Side-chain replacements in a minibinder for a Bacteroidota thioesterase

The target, a thioesterase family protein from Bacteroidota: MFLREFQIRVRYADTDQMGYVYYGNYATFYEIGRVESLRSLGFSYKQLEEEGVMMPVLESSSKYLGPARYDELLTIKTVIKELPKVKIRFEYEIFNEAGNLIHTGDTILAFIRKDNHRPCRAPKQILSLLSPYFS

The starting design, a 91-residue minibinder: GSFADYLIVPIYIVERNGEKKEGLGFQKLVLYKKDAVKFVKSIFEKHPNIVEIEVKIFDSKGNLLYEKEIKDFVYGKDSELILDEIRKALN

Structure prediction before any mutation:
Amino acid sequence: MFLREFQIRVRYADTDQMGYVYYGNYATFYEIGRVESLRSLGFSYKQLEEEGVMMPVLESSSKYLGPARYDELLTIKTVIKELPKVKIRFEYEIFNEAGNLIHTGDTILAFIRKDNHRPCRAPKQILSLLSPYFS
Amino acid sequence: GSFADYLIVPIYIVERNGEKKEGLGFQKLVLYKKDAVKFVKSIFEKHPNIVEIEVKIFDSKGNLLYEKEIKDFVYGKDSELILDEIRKALN
Repeated sequence: MFLREFQIRVRYADTDQMGYVYYGNYATFYEIGRVESLRSLGFSYKQLEEEGVMMPVLESSSKYLGPARYDELLTIKTVIKELPKVKIRFEYEIFNEAGNLIHTGDTILAFIRKDNHRPCRAPKQILSLLSPYFS
Repeated sequence: GSFADYLIVPIYIVERNGEKKEGLGFQKLVLYKKDAVKFVKSIFEKHPNIVEIEVKIFDSKGNLLYEKEIKDFVYGKDSELILDEIRKALN
């Protein structure tokens, strides 16, 4: 499997008036985990664009186990468990500074051709970068 | 044309045994209004212990089409209200 960890400090913009991360804002942390994980492999969205492929989020789920507050340093663990085909699934675990699991989630993204809006297979570039983690 | 016209974002609190609360969230892209209604209905069917819910629905351009928040959620009354409001809000 492929796994990466990144730390994110909770910003004021991520929180409600009580200083807690708003439920809907965890999707931003997923995006950071996803983007940074792929960047660490050398994957760029420019390569996706050059292939004429979009990667929209089809589905996402979340479990809110505990709160996070303004200025806390969170660890986001991002996992891909299977080589993508026409979809790619990311799984997330978020830990507070004390090391407690406060959040789990996932996203399923599709590979969609830009010109006809139809599903397609994962580009060769992402497959070649990920494949060493699955053999 | 878009491969999907609606983004549905239900976020809700479930409660077990009157004391344990757990937050759950889903996001789903669908093409048709009927699929948006079907998805939200499935949340009510799968999670019989919802006590709070927020539902947002956006169009493909990110415009908010529907929003509802209920703090003391009541099945039947509130679940049917939300489904009816979604049917009216989406074209």

The site centers on a target strand running from Leu58 to Tyr64. Around it lie the target's helical Tyr23 and loop residues including Tyr22, Pro56, Ile112, His117 and Pro119. The binder lays its second strand alongside, with residues 23, 25, 27 and 29 making backbone hydrogen bonds to target Tyr64, Ser62, Ser60 and Leu58, respectively.

Every structure and binding effect here is inferred by computation, not measured. Each mutant is compared with the working design, the best one so far, which at first is the starting design.

Binder Gly23 pairs through its backbone with target Tyr64. What does G23R do?

Prediction: Binding is greatly reduced, and no reliable bound structure emerges. A charged arginine may be hard to accommodate beside the rings of target Tyr23 and Tyr64.

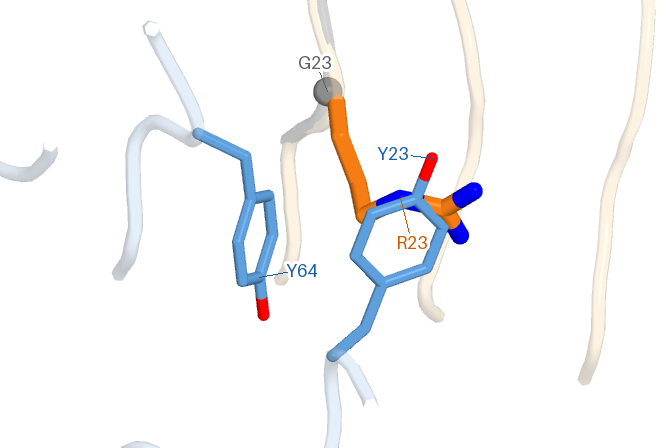
G23R overlaid on the earlier pose near target Tyr23 and Tyr64, with the old side chain gray, the new one orange and target residues blue. Dashes in these pictures mark polar contacts in a single prediction; the discussion ignores those that don't recur across predictions.

Binder Phe3, in the N-terminal loop, rests against target Pro56. How does F3K fare?

Prediction: Binding drops sharply, leaving the binder's placement uncertain. Lysine probably cannot supply the broad nonpolar face that phenylalanine offers the proline ring.

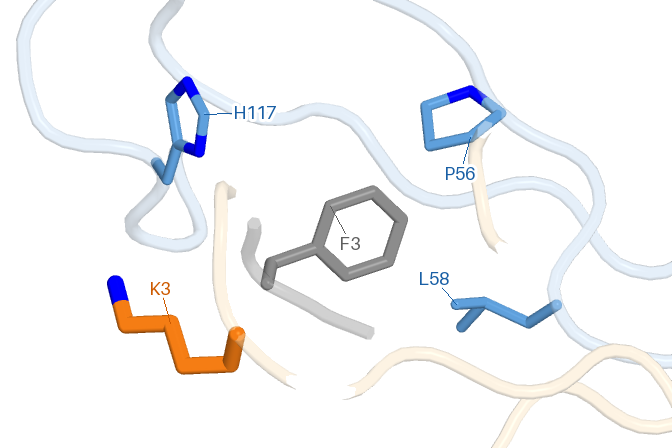
F3K overlaid on the earlier pose near target Pro56, Leu58 and His117.

Back at binder Gly23, the backbone partner of target Tyr64, what follows from G23I?

Prediction: A large reduction in binding, with no dependable docking. Isoleucine is nonpolar, but it branches right beside the backbone and may crowd the paired strands.

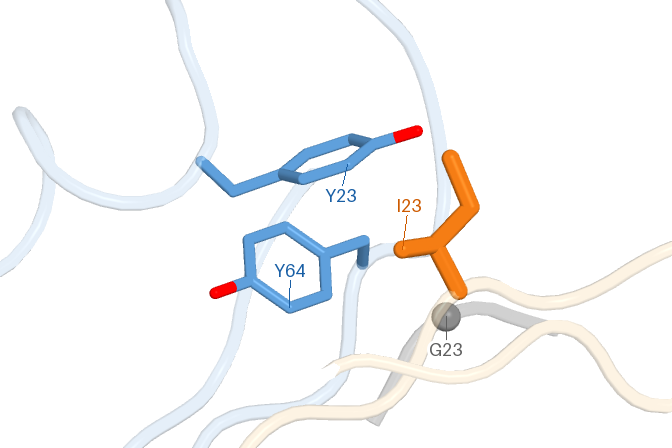
G23I with target Tyr23 and Tyr64.

The backbone of binder Gly1 hydrogen-bonds to target His117. What is the effect of G1A?

Prediction: Binding is much reduced, and the complex cannot be modelled with assurance. The chain end may need glycine's flexibility, though the contacts do not explain so large an effect from a methyl group.

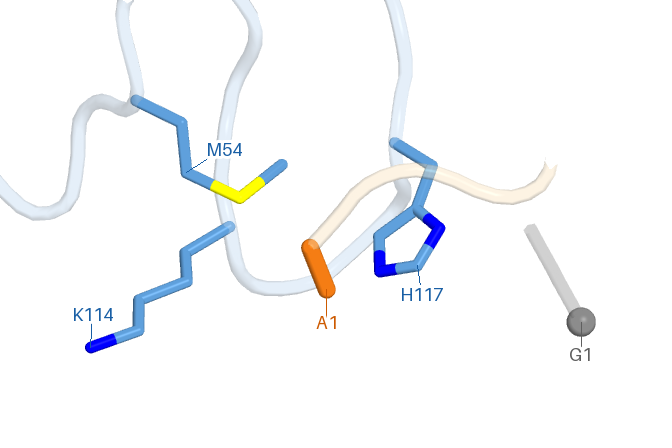
G1A overlaid on the earlier pose near target Met54, Lys114 and His117.

Binder Gln27 both lies against target Ser60 and pairs with its backbone. What happens with Q27M?

Prediction: Binding falls steeply, and no convincing complex forms. Methionine is similar in length but lacks the amide, which may suit the surroundings of a polar serine better.

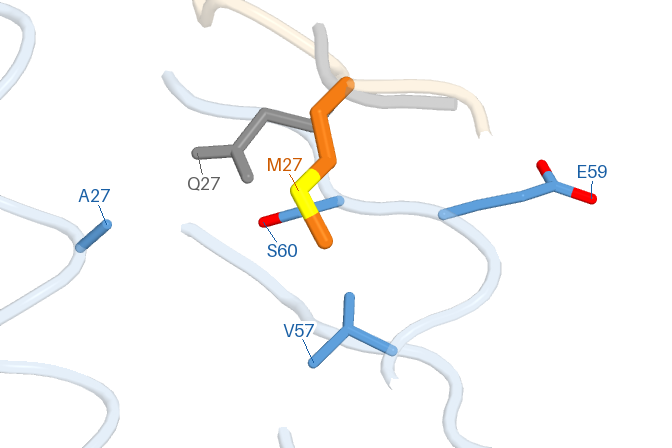
Q27M overlaid on the earlier pose near target Ala27, Val57, Glu59 and Ser60.

Binder Leu24 leans on target Lys63. What does L24Y do?

Prediction: Binding is improved. The new tyrosine keeps the contact with Lys63, and binder Lys28 gains a salt bridge to target Glu59. A flat ring plausibly makes a better bed for lysine's long side chain. L24Y enters the working design.

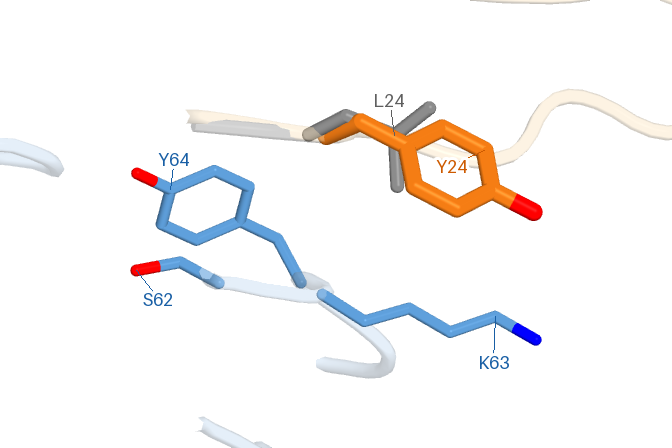
L24Y with target Ser62, Lys63 and Tyr64.

Binder Phe26 covers target Ser61. How does F26I fare?

Prediction: Binding is strongly reduced, with no trustworthy binding mode. The shorter, branched isoleucine may not reach over the small serine as a ring does.

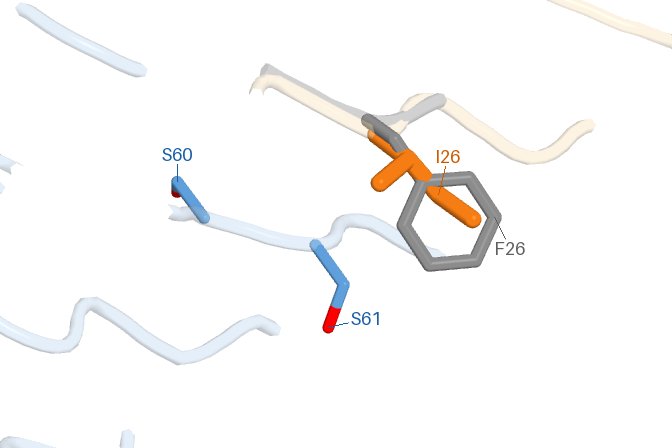
F26I with target Ser60 and Ser61.

Binder Glu22, salt-bridged to target Lys63 at the start, only grazes it in the working design. What follows from E22M?

Prediction: A large loss of binding, and the binder finds no settled position. A negative charge near the lysine may help even without close contact.

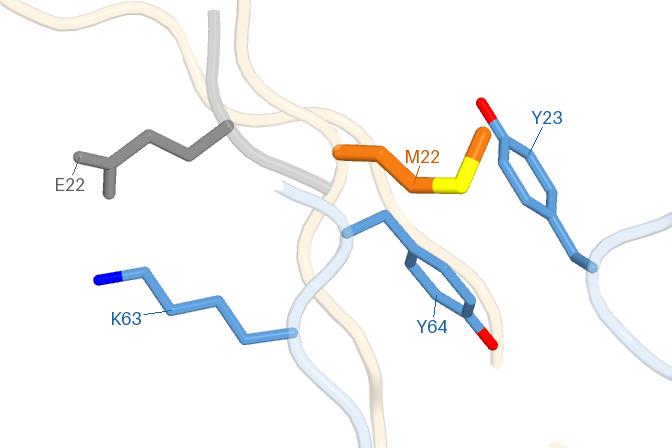
E22M overlaid on the earlier pose near target Tyr23, Lys63 and Tyr64.

Binder Gly23 still meets target Tyr64 through its backbone. What is the effect of G23P?

Prediction: Binding is greatly reduced. Proline keeps a backbone bond to Tyr64 and touches target Tyr23, while binder Glu22 settles against target Lys63 and Leu65. However, binder Gly1 loses its bond to target His117. Proline's rigid ring and missing amide hydrogen probably suit strand pairing poorly, whatever contacts it adds.

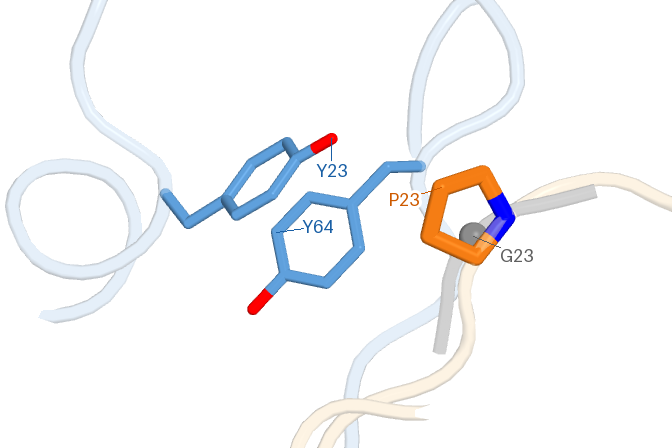
G23P with target Tyr23 and Tyr64.

At that same glycine, paired with target Tyr64, what happens with G23M?

Prediction: Improved binding. Methionine keeps the backbone bond and nestles against target Tyr23 and Tyr64. Binder Glu22 now lies against target Lys63, while binder Ile11 loses touch with target Tyr23. Being uncharged, unbranched and flexible, methionine may fit where arginine, isoleucine and proline do not, although the first two were tried before L24Y. The working design becomes L24Y/G23M.

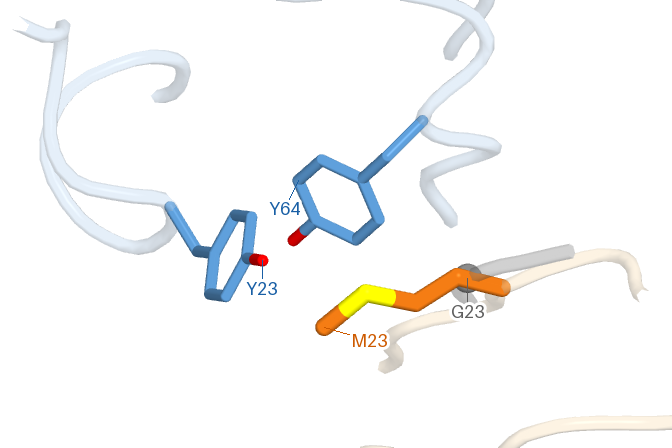
G23M with target Tyr23 and Tyr64.

Binder Ala4, in the N-terminal loop, has no lasting contact with the target. What does A4G do?

Prediction: Binding is reduced by a wide margin, and the bound arrangement becomes uncertain. No lost contact accounts for this, but glycine may loosen the loop that carries binder Phe3.

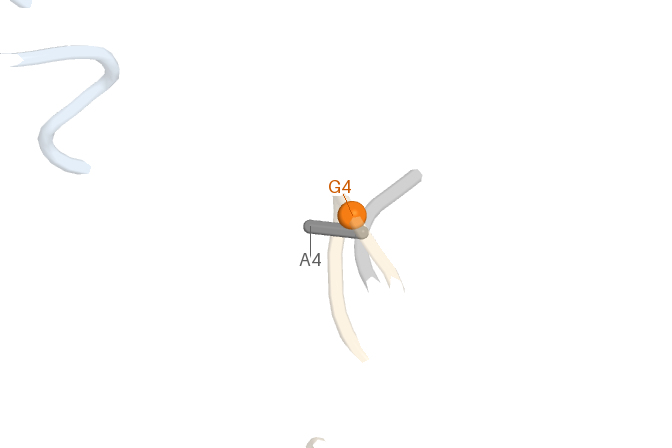
A4G, with no target residue near enough to draw.

Binder Tyr24 lies against target Lys63. With Met23 now beside it, how does Y24L fare?

Prediction: Binding is much reduced. Leucine still touches Lys63, and binder Ile11 and Glu54 even gain contacts with target Tyr23, the latter a hydrogen bond. Together with L24Y, this suggests that the kind of surface offered to the lysine matters more than mere contact.

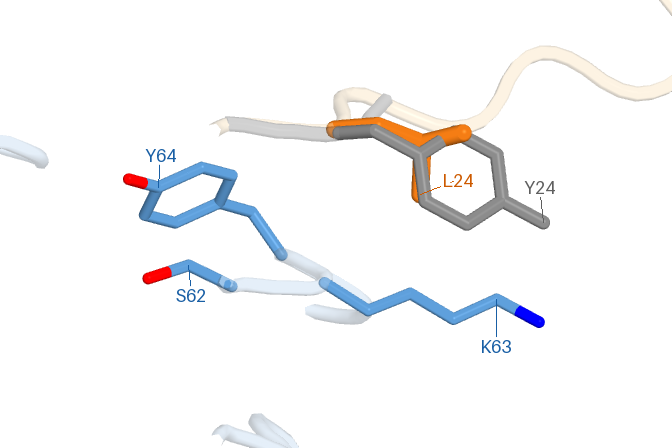
Y24L with target Ser62, Lys63 and Tyr64.

Binder Gly25 pairs with the backbone of target Ser62. What follows from G25W?

Prediction: Binding declines severely, and no credible complex is found. The large indole probably has no room between the paired strands and the nearby target residues.

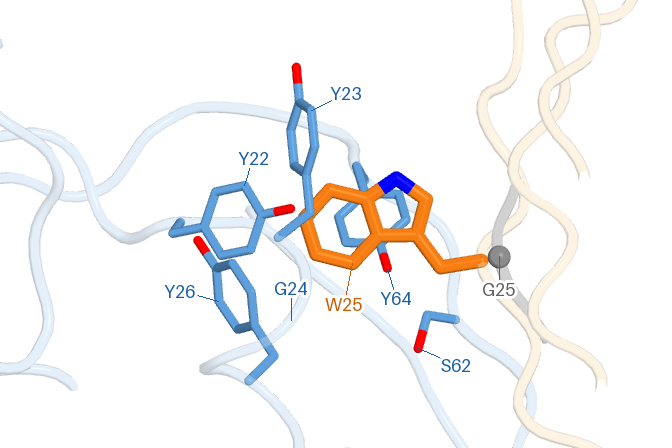
G25W overlaid on the earlier pose near target Tyr22, Tyr23, Gly24, Tyr26, Ser62 and Tyr64.

Returning to binder Phe26, which covers target Ser61, what is the effect of F26Y?

Prediction: Binding is essentially unchanged. Tyrosine covers Ser61 too, and binder Ile11 regains contact with target Tyr23. Set beside F26I, this suggests that the ring matters and the hydroxyl is merely tolerated. The working design keeps Phe26.

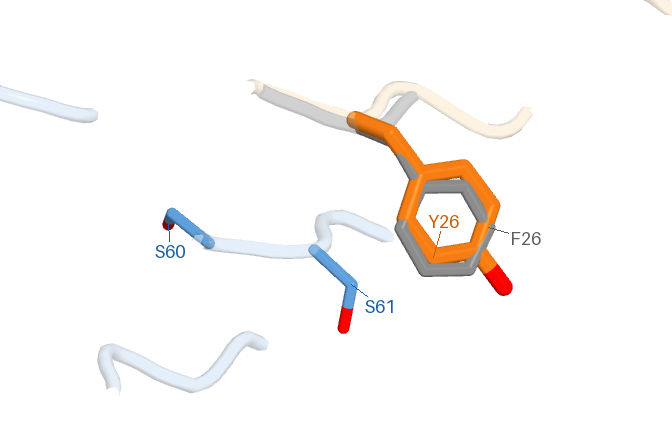
F26Y with target Ser60 and Ser61.

Binder Glu22 now both lies against target Lys63 and forms a salt bridge with it. What happens with E22I?

Prediction: Binding is sharply reduced, without a reliable docked structure. Like methionine, isoleucine removes the charge that complements the lysine, a likely reason for both results.

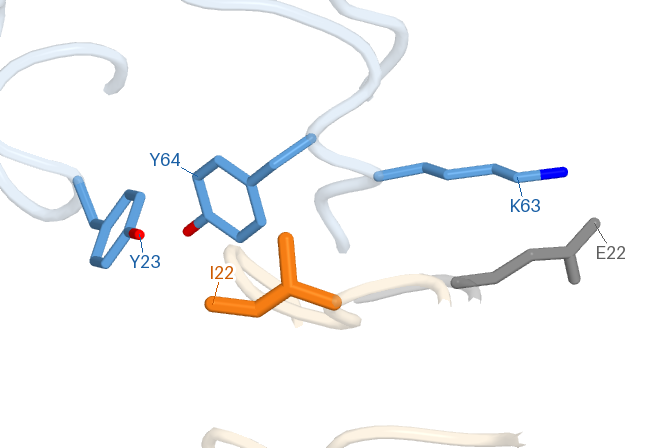
E22I overlaid on the earlier pose near target Tyr23, Lys63 and Tyr64.

Binder Tyr24 remains against target Lys63. What does Y24Q do?

Prediction: A large drop in binding, with the binder's position left in doubt. Neither polar glutamine nor nonpolar leucine stands in for tyrosine, which again points to the ring.

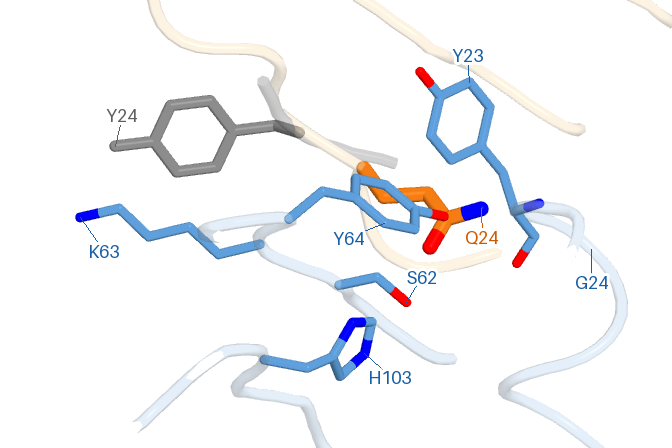
Y24Q overlaid on the earlier pose near target Tyr23, Gly24, Ser62, Lys63, Tyr64 and His103.

Binder Pro10, in the first strand, makes no lasting contact with the target. How does P10A fare?

Prediction: Binding is greatly improved. Alanine stays clear of the target too, but binder Phe3 gains contacts with target Ile112, His117 and Pro119. Meanwhile, binder Glu22 loses its contact and salt bridge with target Lys63, and binder Met23 leaves target Tyr23. Restoring a backbone amide hydrogen may regularize the first strand and let the binder reseat its N-terminal loop. P10A joins the working design.

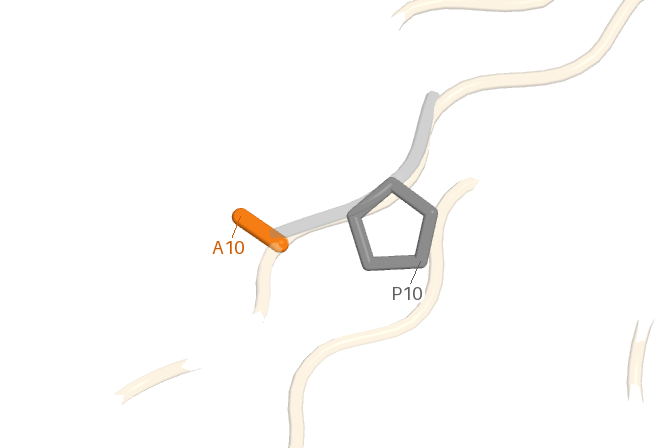
P10A, with the earlier binder overlaid on the new pose and no target residue near enough to draw.

Binder Ala4 now touches target His117. What follows from A4M?

Prediction: Binding stays about the same. Methionine also touches His117 and binder Glu22 recovers its salt bridge with target Lys63, but binder Phe3 loses target Pro119. These shifts may offset one another. The working design keeps Ala4.

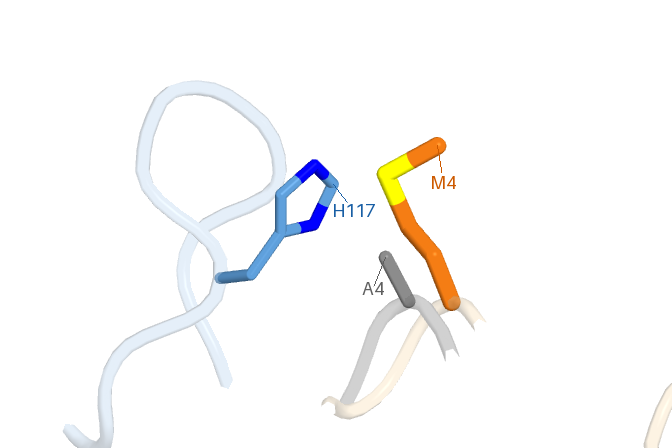
A4M with target His117.

The best design overall is P10A/G23M/L24Y, with predicted binding far better than at the start and a confidently modelled interface.

Its sequence: GSFADYLIVAIYIVERNGEKKEMYGFQKLVLYKKDAVKFVKSIFEKHPNIVEIEVKIFDSKGNLLYEKEIKDFVYGKDSELILDEIRKALN

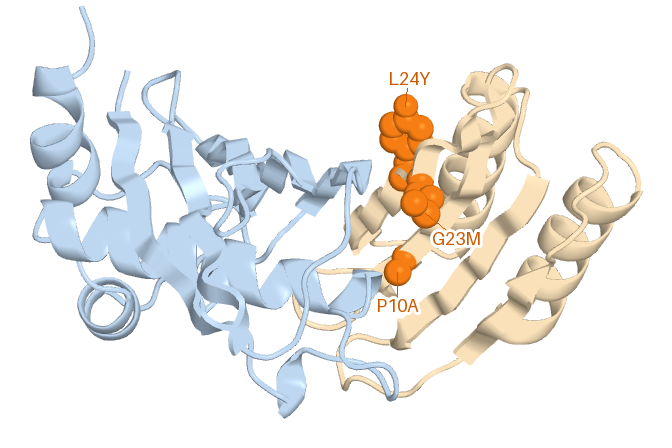
The whole final complex, with the target pale blue, the binder pale orange and side chains that differ from the start as orange spheres.

The predictions favor a binder that pairs a strand with target Leu58 through Tyr64, using the backbones of binder residues 23, 25, 27 and 29. Along that strand they favor methionine at 23 against target Tyr64, tyrosine at 24 against target Lys63, glycine over tryptophan at 25, phenylalanine or tyrosine at 26 over target Ser61, and glutamine over methionine at 27. Binder Lys28 and Leu29 lie against target Glu59 and Leu58, though neither was varied. Glutamate is preferred to nonpolar residues at binder position 22, even though the best design lacks its salt bridge.

Beyond the strand, binder Phe3 sets its ring among target Leu58, Ile112, His117 and Pro119, with binder Ala4 also against His117. Binder Tyr12 meets target Tyr23 and Tyr64, and binder Glu54 hydrogen-bonds to target Tyr23. Position 10 of the binder favors alanine over proline without touching the target at all.

In the binder, the predictions advise against arginine, isoleucine or proline at 23, great bulk at 25, and giving up the rings at 3, 24 and 26. They also disfavor alanine at 1 and glycine at 4, so even small changes to the N-terminal loop call for care.